This site on acylphosphatase poses a problem of mixed chemistry. Along a helix and the neighboring strands, aliphatic and aromatic side chains lie among histidines, an arginine and a glutamate. A binder, here a nanobody, has to cover the nonpolar surfaces while leaving the polar groups either water or a new partner.

Target sequence: MNDIRVHLIVSGRVQGVFFRHNTMKKAVELGLKGWVMNLPDGNVEAVFEGIPQRVHEMIRWCHMGPTFADVKNVQEEWEEPTGEFSSFDLRYK

Starting nanobody: EVQLVESGGRLVRTGGSLRLSCAASGFISSLKSMGWFRQAPGKEREVVAAIFFIGDITWHADSVKGRFTISRDNAKNTVYLQMNSLKPEDTAVYYCAAGNKGYLGPNSVDYWGQGTQVTVSS

Computed backbone of the complex, before any changes:
């Protein structure tokens, strides 16, 4: 089964509400690799790579967000999976 | 632009079956998902089932799992909703939906069909 990879930009009230930590927790639960990061503009950026079912579950989760988040938009870019990630990481700055 | 044409809604008895169809035409190359929503009187439109083209993944809402099955034909621009074991609670206008994202929720739909009425009688 071929992995898929998605690159997301999440907009709205998404920083200061534990979005990154909850994203990592969910991604690890789903067995996904990649990273999540707060951007200087207030958005959250993430990359998820893994089996298709789990990537789509993760996208659905990102549209909802954790308690107190207010997700207004999720931009997607689909990328070729590379297998470069060994874990799911929090990134900073 | 994309056009969605649904068909198949009708009156059916409790326990019966029905198959809905939705054909997409126009600029369909950008579509990443198609699916079905439904709206019962006095309720918000809700997603029932979706197909996501990248990865060939189907999704079904818990309220219809095991009873409804979404599928896509060989041409991949027509989707079907097979509805089995129908209940009066399934009575609604069913809408075909399509989007340019790997998520299909009410605020992420780019194209709607006109809707087809499904009525499940006691």
């Amino acid at each position: 089964m071929n992995d898929i990879r998605v690159h997301l930009i999440v907009s709205g009230r998404v920083q200061g509400v534990f979005f990154r930590h909850n994203t990592m927790k969910k991604a690890v639960e789903l067995g996904l690799k990649g990273w999540v990061m707060n951007l200087p503009d207030g958005n959250v950026e993430a990359v998820f790579e893994g089996i298709p079912q789990r990537v789509h579950e993760m996208i659905r989760w990102c549209h909802m967000g954790p308690t107190f988040a207010d997700v207004k938009n999720v931009q997607e870019e689909w990328e070729e999976p590379t297998g470069e990630f060994s874990s799911f990481d929090l990134r900073y700055k | 632009e994309v056009q969605l044409v649904e068909s198949g809604g009708r009156l059916v008895r409790t326990g019966g079956s029905l198959r809905l169809s939705c054909a997409a035409s126009g600029f369909i190359s950008s579509l990443k998902s198609m699916g079905w929503f439904r709206q019962a009187p006095g309720k918000e439109r809700e997603v029932v089932a979706a197909i996501f083209f990248i990865g060939d993944i189907t999704w079904h809402a818990d309220s219809v799992k095991g009873r409804f099955t979404i599928s896509r034909d060989n041409a991949k621009n027509t989707v079907y909703l097979q509805m089995n074991s129908l209940k009066p609670e399934d009575t609604a206008v069913y809408y075909c939906a399509a989007g340019n994202k790997g998520y299909l929720g009410p605020n992420s739909v780019d194209y709607w069909g006109q809707g087809t009425q499904v009525t499940v009688s006691s």

Every structure and outcome here is predicted, and none comes from a binding measurement. Residues are numbered sequentially along each chain, without an antibody scheme. Each mutant is built on and compared with the template, the best design so far, which at first is the starting nanobody.

## Mutant 1

Binder Lys32, in CDR1, lies against target Trp78, and the backbone of Gly102, in CDR3, hydrogen-bonds to target His56 and Glu76. What does K32W+G102H do?

Prediction: The mutant scores below the template. Trp32 makes no lasting contact. His102 meets Trp78 and keeps the backbone bond to Glu76, but neither it nor binder Ile54 now bonds to His56. The added bulk may shift the loops.

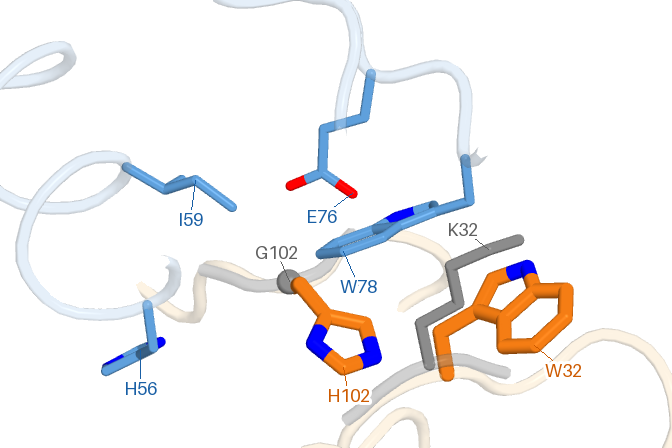
K32W+G102H near target His56, Glu76 and Trp78, with old side chains gray, new ones orange and target residues blue. Throughout, dashed lines are the polar contacts of just the one model drawn; the text counts only contacts that most of the models share.

## Mutant 2

In CDR3, Lys101 hydrogen-bonds to target Asn73 and the Val74 backbone and rests on Glu76, while Tyr103 leans on target Arg60 and His63. How does K101Q+Y103H fare?

Prediction: It comes out far behind, with no reliable placement on the target. Both side chains become shorter, so either could be losing its reach.

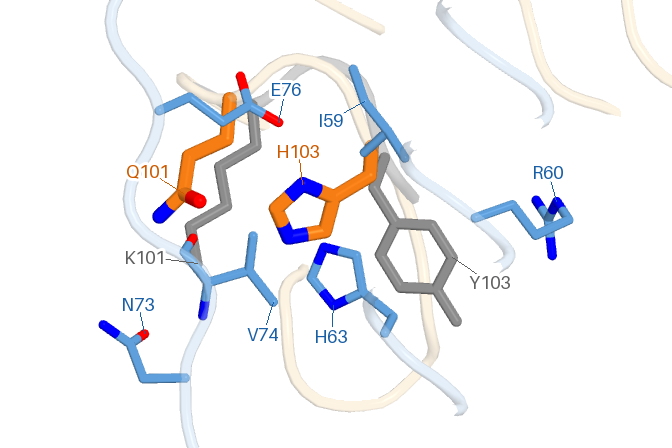
K101Q+Y103H laid onto the template's pose, near target Arg60, His63, Asn73 and Glu76.

## Mutant 3

Target His56 touches both the ring of Phe52, in CDR2, and the binder's backbone at Gly102. What follows from F52W+G102P?

Prediction: The pair scores far below the template, and the binding geometry becomes uncertain. Proline removes a backbone NH and restricts the loop, a plausible cause, though the larger ring at 52 could also interfere.

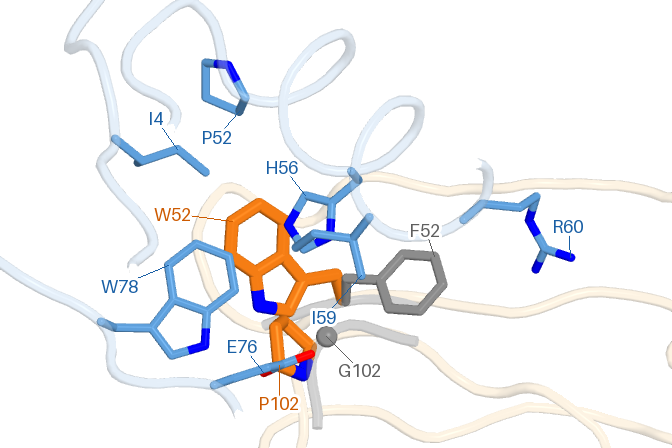
F52W+G102P overlaid on the template's pose, beside target His56, Glu76 and Trp78.

## Mutant 4

G102E+Y103V changes the glycine bonded to target His56 and Glu76, along with the tyrosine against target Arg60 and His63. Where does it land?

Prediction: Far behind the template, without a well-defined complex. The new carboxylate may repel Glu76, and valine cannot offer the broad face of a ring.

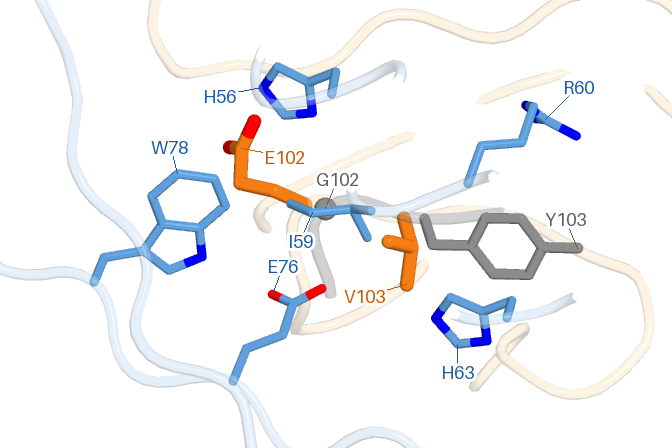
G102E+Y103V placed in the template's pose, with target His56, Arg60, His63 and Glu76.

## Mutant 5

G102E+L104I again replaces the hydrogen-bonding glycine, this time with a change at CDR3's Leu104, which only grazes target Arg60. What is the result?

Prediction: This mutant also scores far below the template and cannot be placed reliably. Binder Tyr103 is intact, so suspicion falls on the glutamate, although isoleucine's branching could alter the loop too.

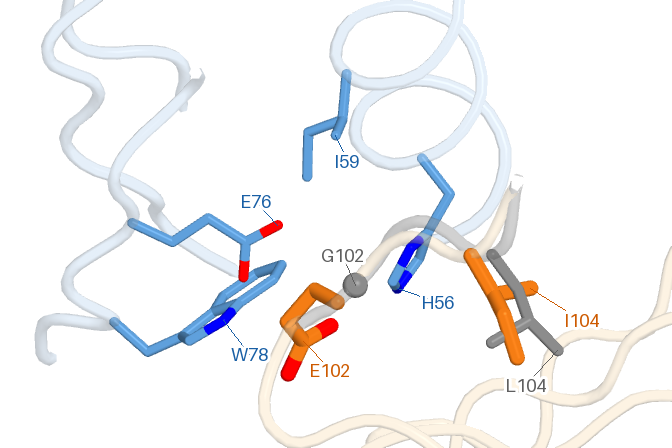
G102E+L104I laid onto the template's pose, near target His56, Glu76 and Trp78.

## Mutant 6

G102M+Y103H puts an uncharged chain where glycine bonds to target His56 and Glu76, and an imidazole where tyrosine meets target Arg60 and His63. How does it compare?

Prediction: It comes out far behind, and no convincing complex emerges. Methionine may be too long for this spot, histidine may be a poor stand-in for tyrosine, or both.

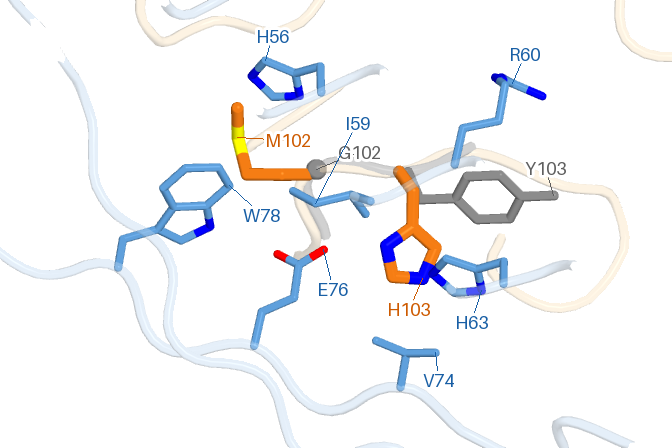
G102M+Y103H overlaid on the template's pose, among target His56, Arg60, His63 and Glu76.

## Mutant 7

Gly55, in CDR2, brushes target Pro52, and binder Lys101 reaches target Asn73, Val74 and Glu76. What happens with G55W+K101N?

Prediction: The mutant falls far below the template, its position on the target unresolved. Tryptophan may strain a turn suited to glycine, but its effect cannot be separated from that of the asparagine.

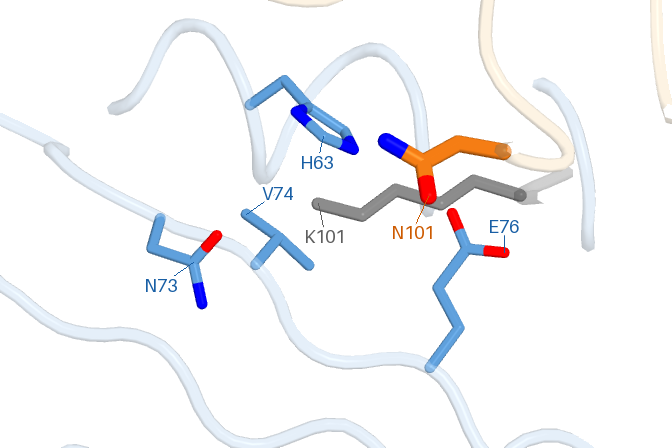
K101N with target His63, Asn73, Val74 and Glu76.

## Mutant 8

Ile57, in CDR2, sits against target Pro52, Gln53 and His56. What does I57V+K101S do by trimming both it and the lysine bonded to target Asn73 and Val74?

Prediction: It comes out far ahead and becomes the template, carrying both changes forward. Val57 touches the same residues as isoleucine did. Ser101 stays against target Glu76 but gives up the lysine's hydrogen bonds, which are evidently dispensable. The contacts do not explain the gain; valine may fit more easily, or a flexible lysine may have been costly to hold in place.

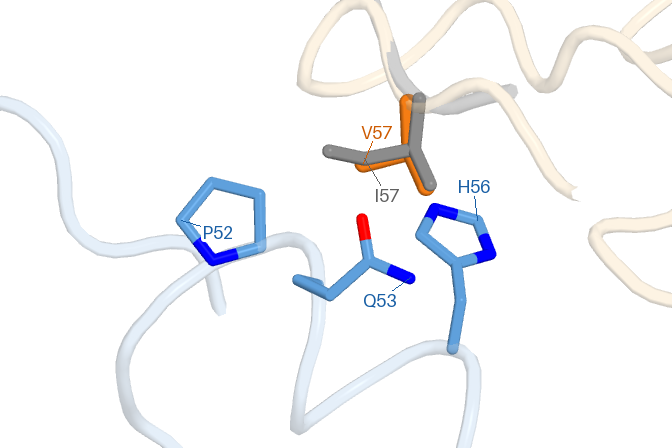
I57V beside target Pro52, Gln53 and His56.

## Mutant 9

Binder Val57 now covers target Pro52, Gln53 and His56, and nearby Trp59 in CDR2 lies against target Arg60. How does V57A+W59D fare?

Prediction: It scores below the template. Asp59 forms a salt bridge with Arg60, but Ala57 reaches only Pro52. The new charge pair apparently fails to repay the nonpolar surface removed by the two changes.

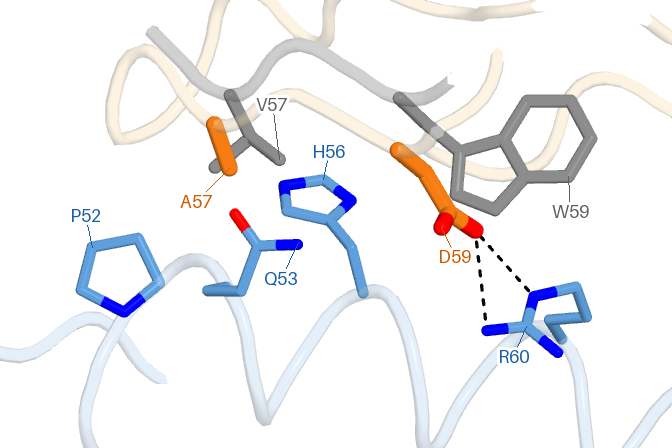
V57A+W59D with target Pro52, Gln53, His56 and Arg60.

## Mutant 10

V57H+T58N replaces the same valine and its CDR2 neighbor Thr58, which just skims target Gln53. Does it come out ahead or behind?

Prediction: Behind. His57 keeps target Gln53 and His56 but loses Pro52, and Asn58 finds no steady partner. A polar ring probably suits proline's hydrocarbon surface less well than valine does.

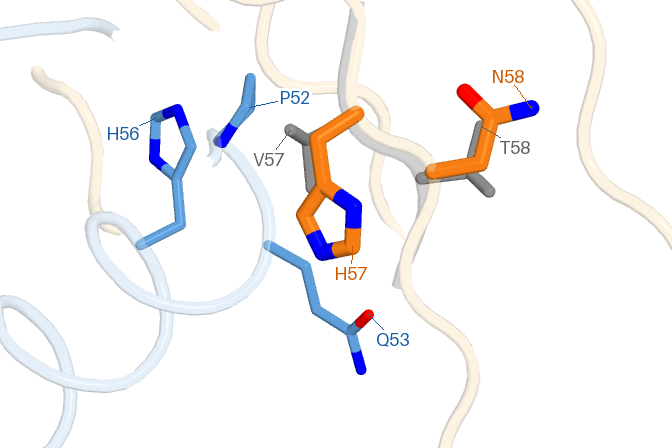
V57H+T58N near target Pro52, Gln53 and His56.

## Mutant 11

Binder Phe52 rests on target His56, and binder Gly55 lightly touches target Ile4 and Pro52. What if F52T+G55Y moves the aromatic ring along CDR2?

Prediction: The result scores far below the template and has no dependable binding pose. Threonine may leave His56 uncovered, while tyrosine may crowd the turn. Both mutants with a large ring at 55 have fared badly, though each carries a second change.

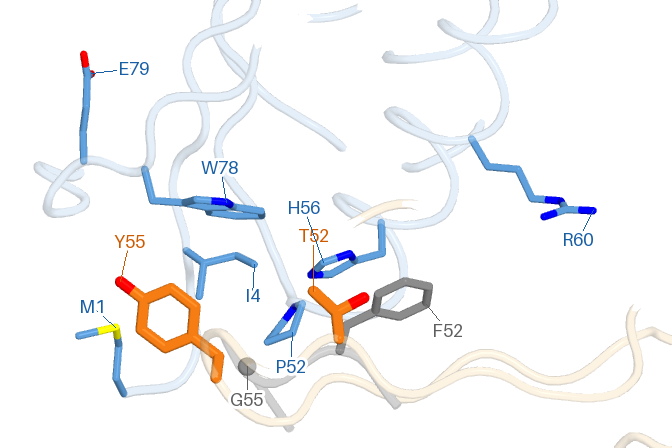
F52T+G55Y among target Ile4, Pro52, His56 and Trp78.

## Mutant 12

Binder Ser101 touches target Glu76, and the Gly102 backbone beside it bonds to target His56 and Glu76. What comes of S101L+G102S?

Prediction: The mutant scores above the template and replaces it, so both changes are kept. Leu101 lies against Glu76. Ser102 loses the backbone bond to His56, keeps the one to Glu76, and adds side-chain hydrogen bonds to Glu76 and target Trp78. A small hydroxyl seems able to satisfy these polar groups where larger side chains fit poorly, though leucine may share the credit.

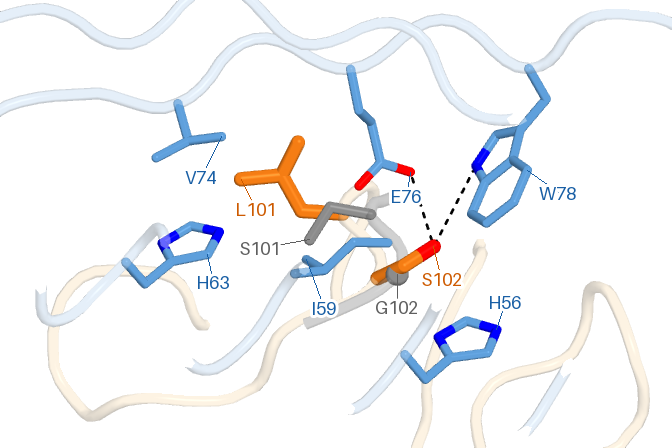
S101L+G102S with target His56, Val74, Glu76 and Trp78.

## Mutant 13

F52L+V57I removes the ring on target His56 and restores isoleucine over target Pro52, Gln53 and His56. How does it compare?

Prediction: It comes out behind. Both positions keep their partners, but binder Ser102 loses its hydrogen bond to target Trp78. Altered shapes in CDR2 may nudge the way CDR3 sits.

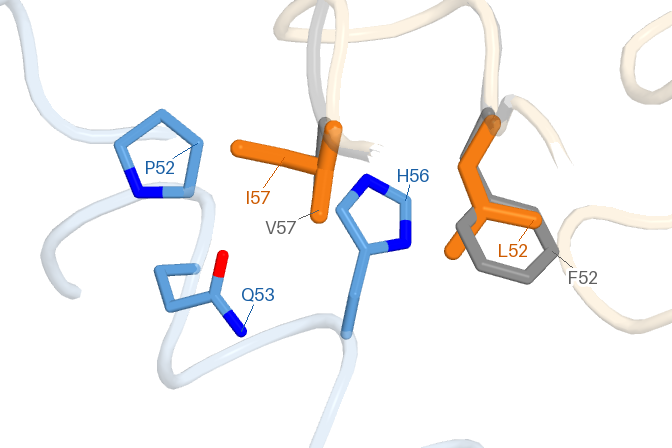
F52L+V57I beside target Pro52, Gln53 and His56.

## Mutant 14

Binder Thr58 has only glancing contact with target Gln53, while binder Tyr103 lies on target Arg60 and His63. What does T58Y+Y103Q do?

Prediction: It scores far below the template, with no trustworthy docking. Glutamine offers polarity without a ring, which hints that the ring matters at 103, although the bulk at 58 may contribute.

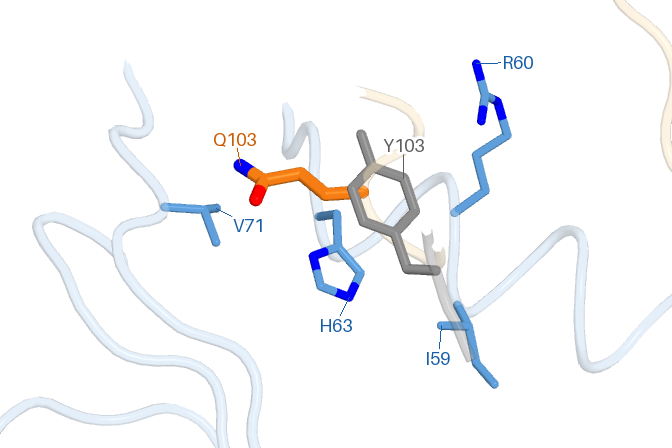
Y103Q laid onto the template's pose, near target Ile59, Arg60 and His63.

## Mutant 15

Binder Lys32 and Ile54 both touch target Trp78. Ile54, in CDR2, also contacts target Ile4 and bonds through its backbone to target His56. Where does K32Y+I54V land?

Prediction: The mutant ends far behind, lacking a clear binding mode. Valine may underfill the nonpolar patch, and an aromatic ring may fit poorly at 32, as mutant 1 also suggests.

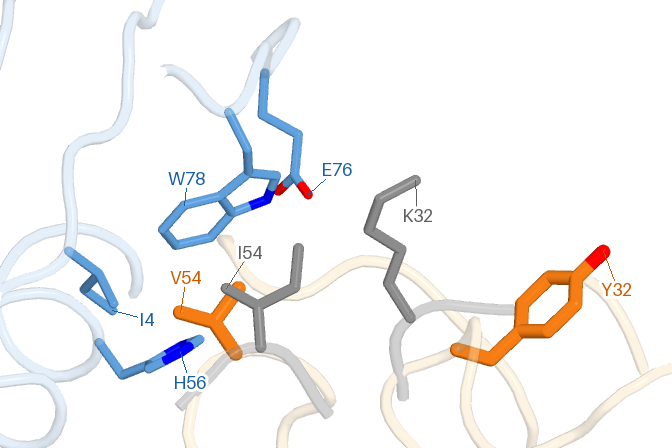
K32Y+I54V overlaid on the template's pose, with target Ile4, His56 and Trp78.

## Mutant 16

Neither Met34, in CDR1, nor Gly105, in CDR3, touches the target consistently. What is the effect of M34I+G105E?

Prediction: It scores below the template. Neither new residue makes steady contact, yet the interface rearranges. Binder Asn100 gains a hydrogen bond to target Glu76, and binder Leu104 settles on target Arg60. Meanwhile binder Lys32 leaves target Trp78, Leu101 leaves Glu76, and Ser102 loses its backbone bond to Glu76. The changes probably act indirectly, through loop shape.

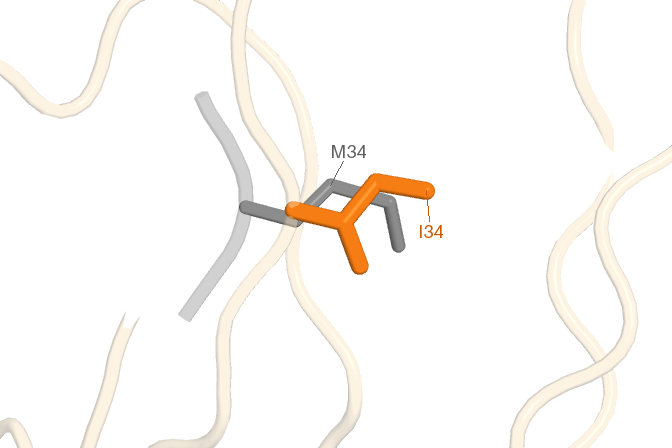
M34I, with no target residue close enough to be drawn.

## Mutant 17

Binder Leu101 lies against target Glu76, and binder Tyr103 against target Arg60 and His63. How does L101R+Y103S fare?

Prediction: It comes out far behind, and the complex is no longer well defined. Arginine could in principle pair with Glu76, but any such benefit may be outweighed by removal of the tyrosine ring.

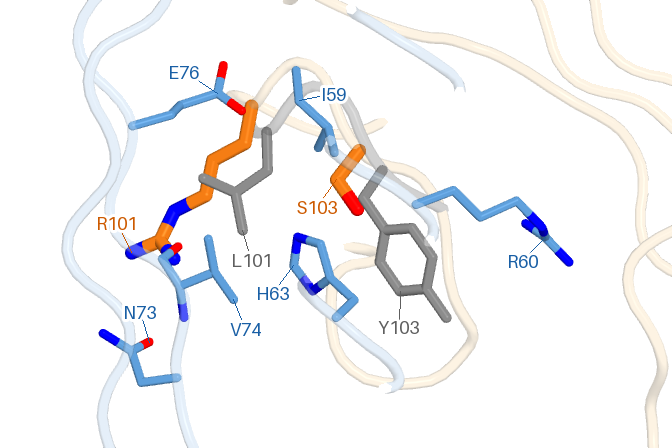
L101R+Y103S placed in the template's pose, near target Arg60, His63 and Glu76.

## What this target wants

The best design is mutant 12, which carries I57V+K101L+G102S relative to the starting nanobody. It comes out far ahead of the start in the prediction, with a confidently modelled interface.

Final sequence: EVQLVESGGRLVRTGGSLRLSCAASGFISSLKSMGWFRQAPGKEREVVAAIFFIGDVTWHADSVKGRFTISRDNAKNTVYLQMNSLKPEDTAVYYCAAGNLSYLGPNSVDYWGQGTQVTVSS

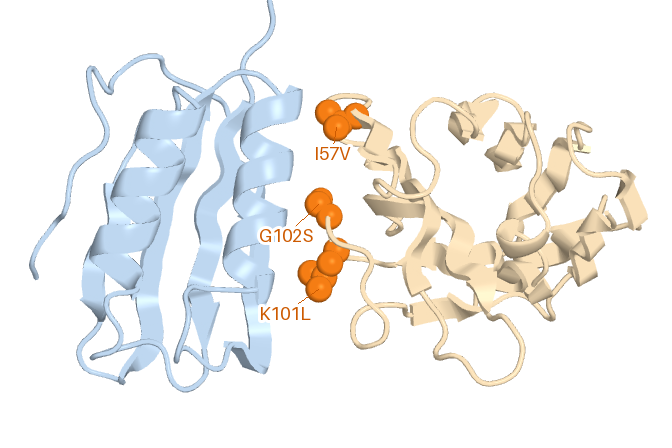
The whole final complex, with the target pale blue, the binder pale orange and the side chains that differ from the start as orange spheres.

In CDR2, the predictions favor closely fitted nonpolar side chains: Phe52 on target His56, Ile54 on target Ile4 and Trp78 with a backbone bond to His56, Val57 across target Pro52, Gln53 and His56, and Trp59 on target Arg60. From CDR1, Lys32 adds cover to Trp78.

In CDR3, they favor leucine or serine at 101 against target Glu76, a small hydrogen-bonding serine at 102 for target Glu76 and Trp78, and tyrosine at 103 on target Arg60 and His63. Every mutant that replaces this tyrosine scores far below its template.

The predictions disfavor proline or large side chains at binder position 102, aromatic rings at 32 and 55, and replacement of Phe52. Because the changes come in pairs, each of these preferences is an inference. Overall, good fit appears to matter more for predicted binding than simply adding polar bonds.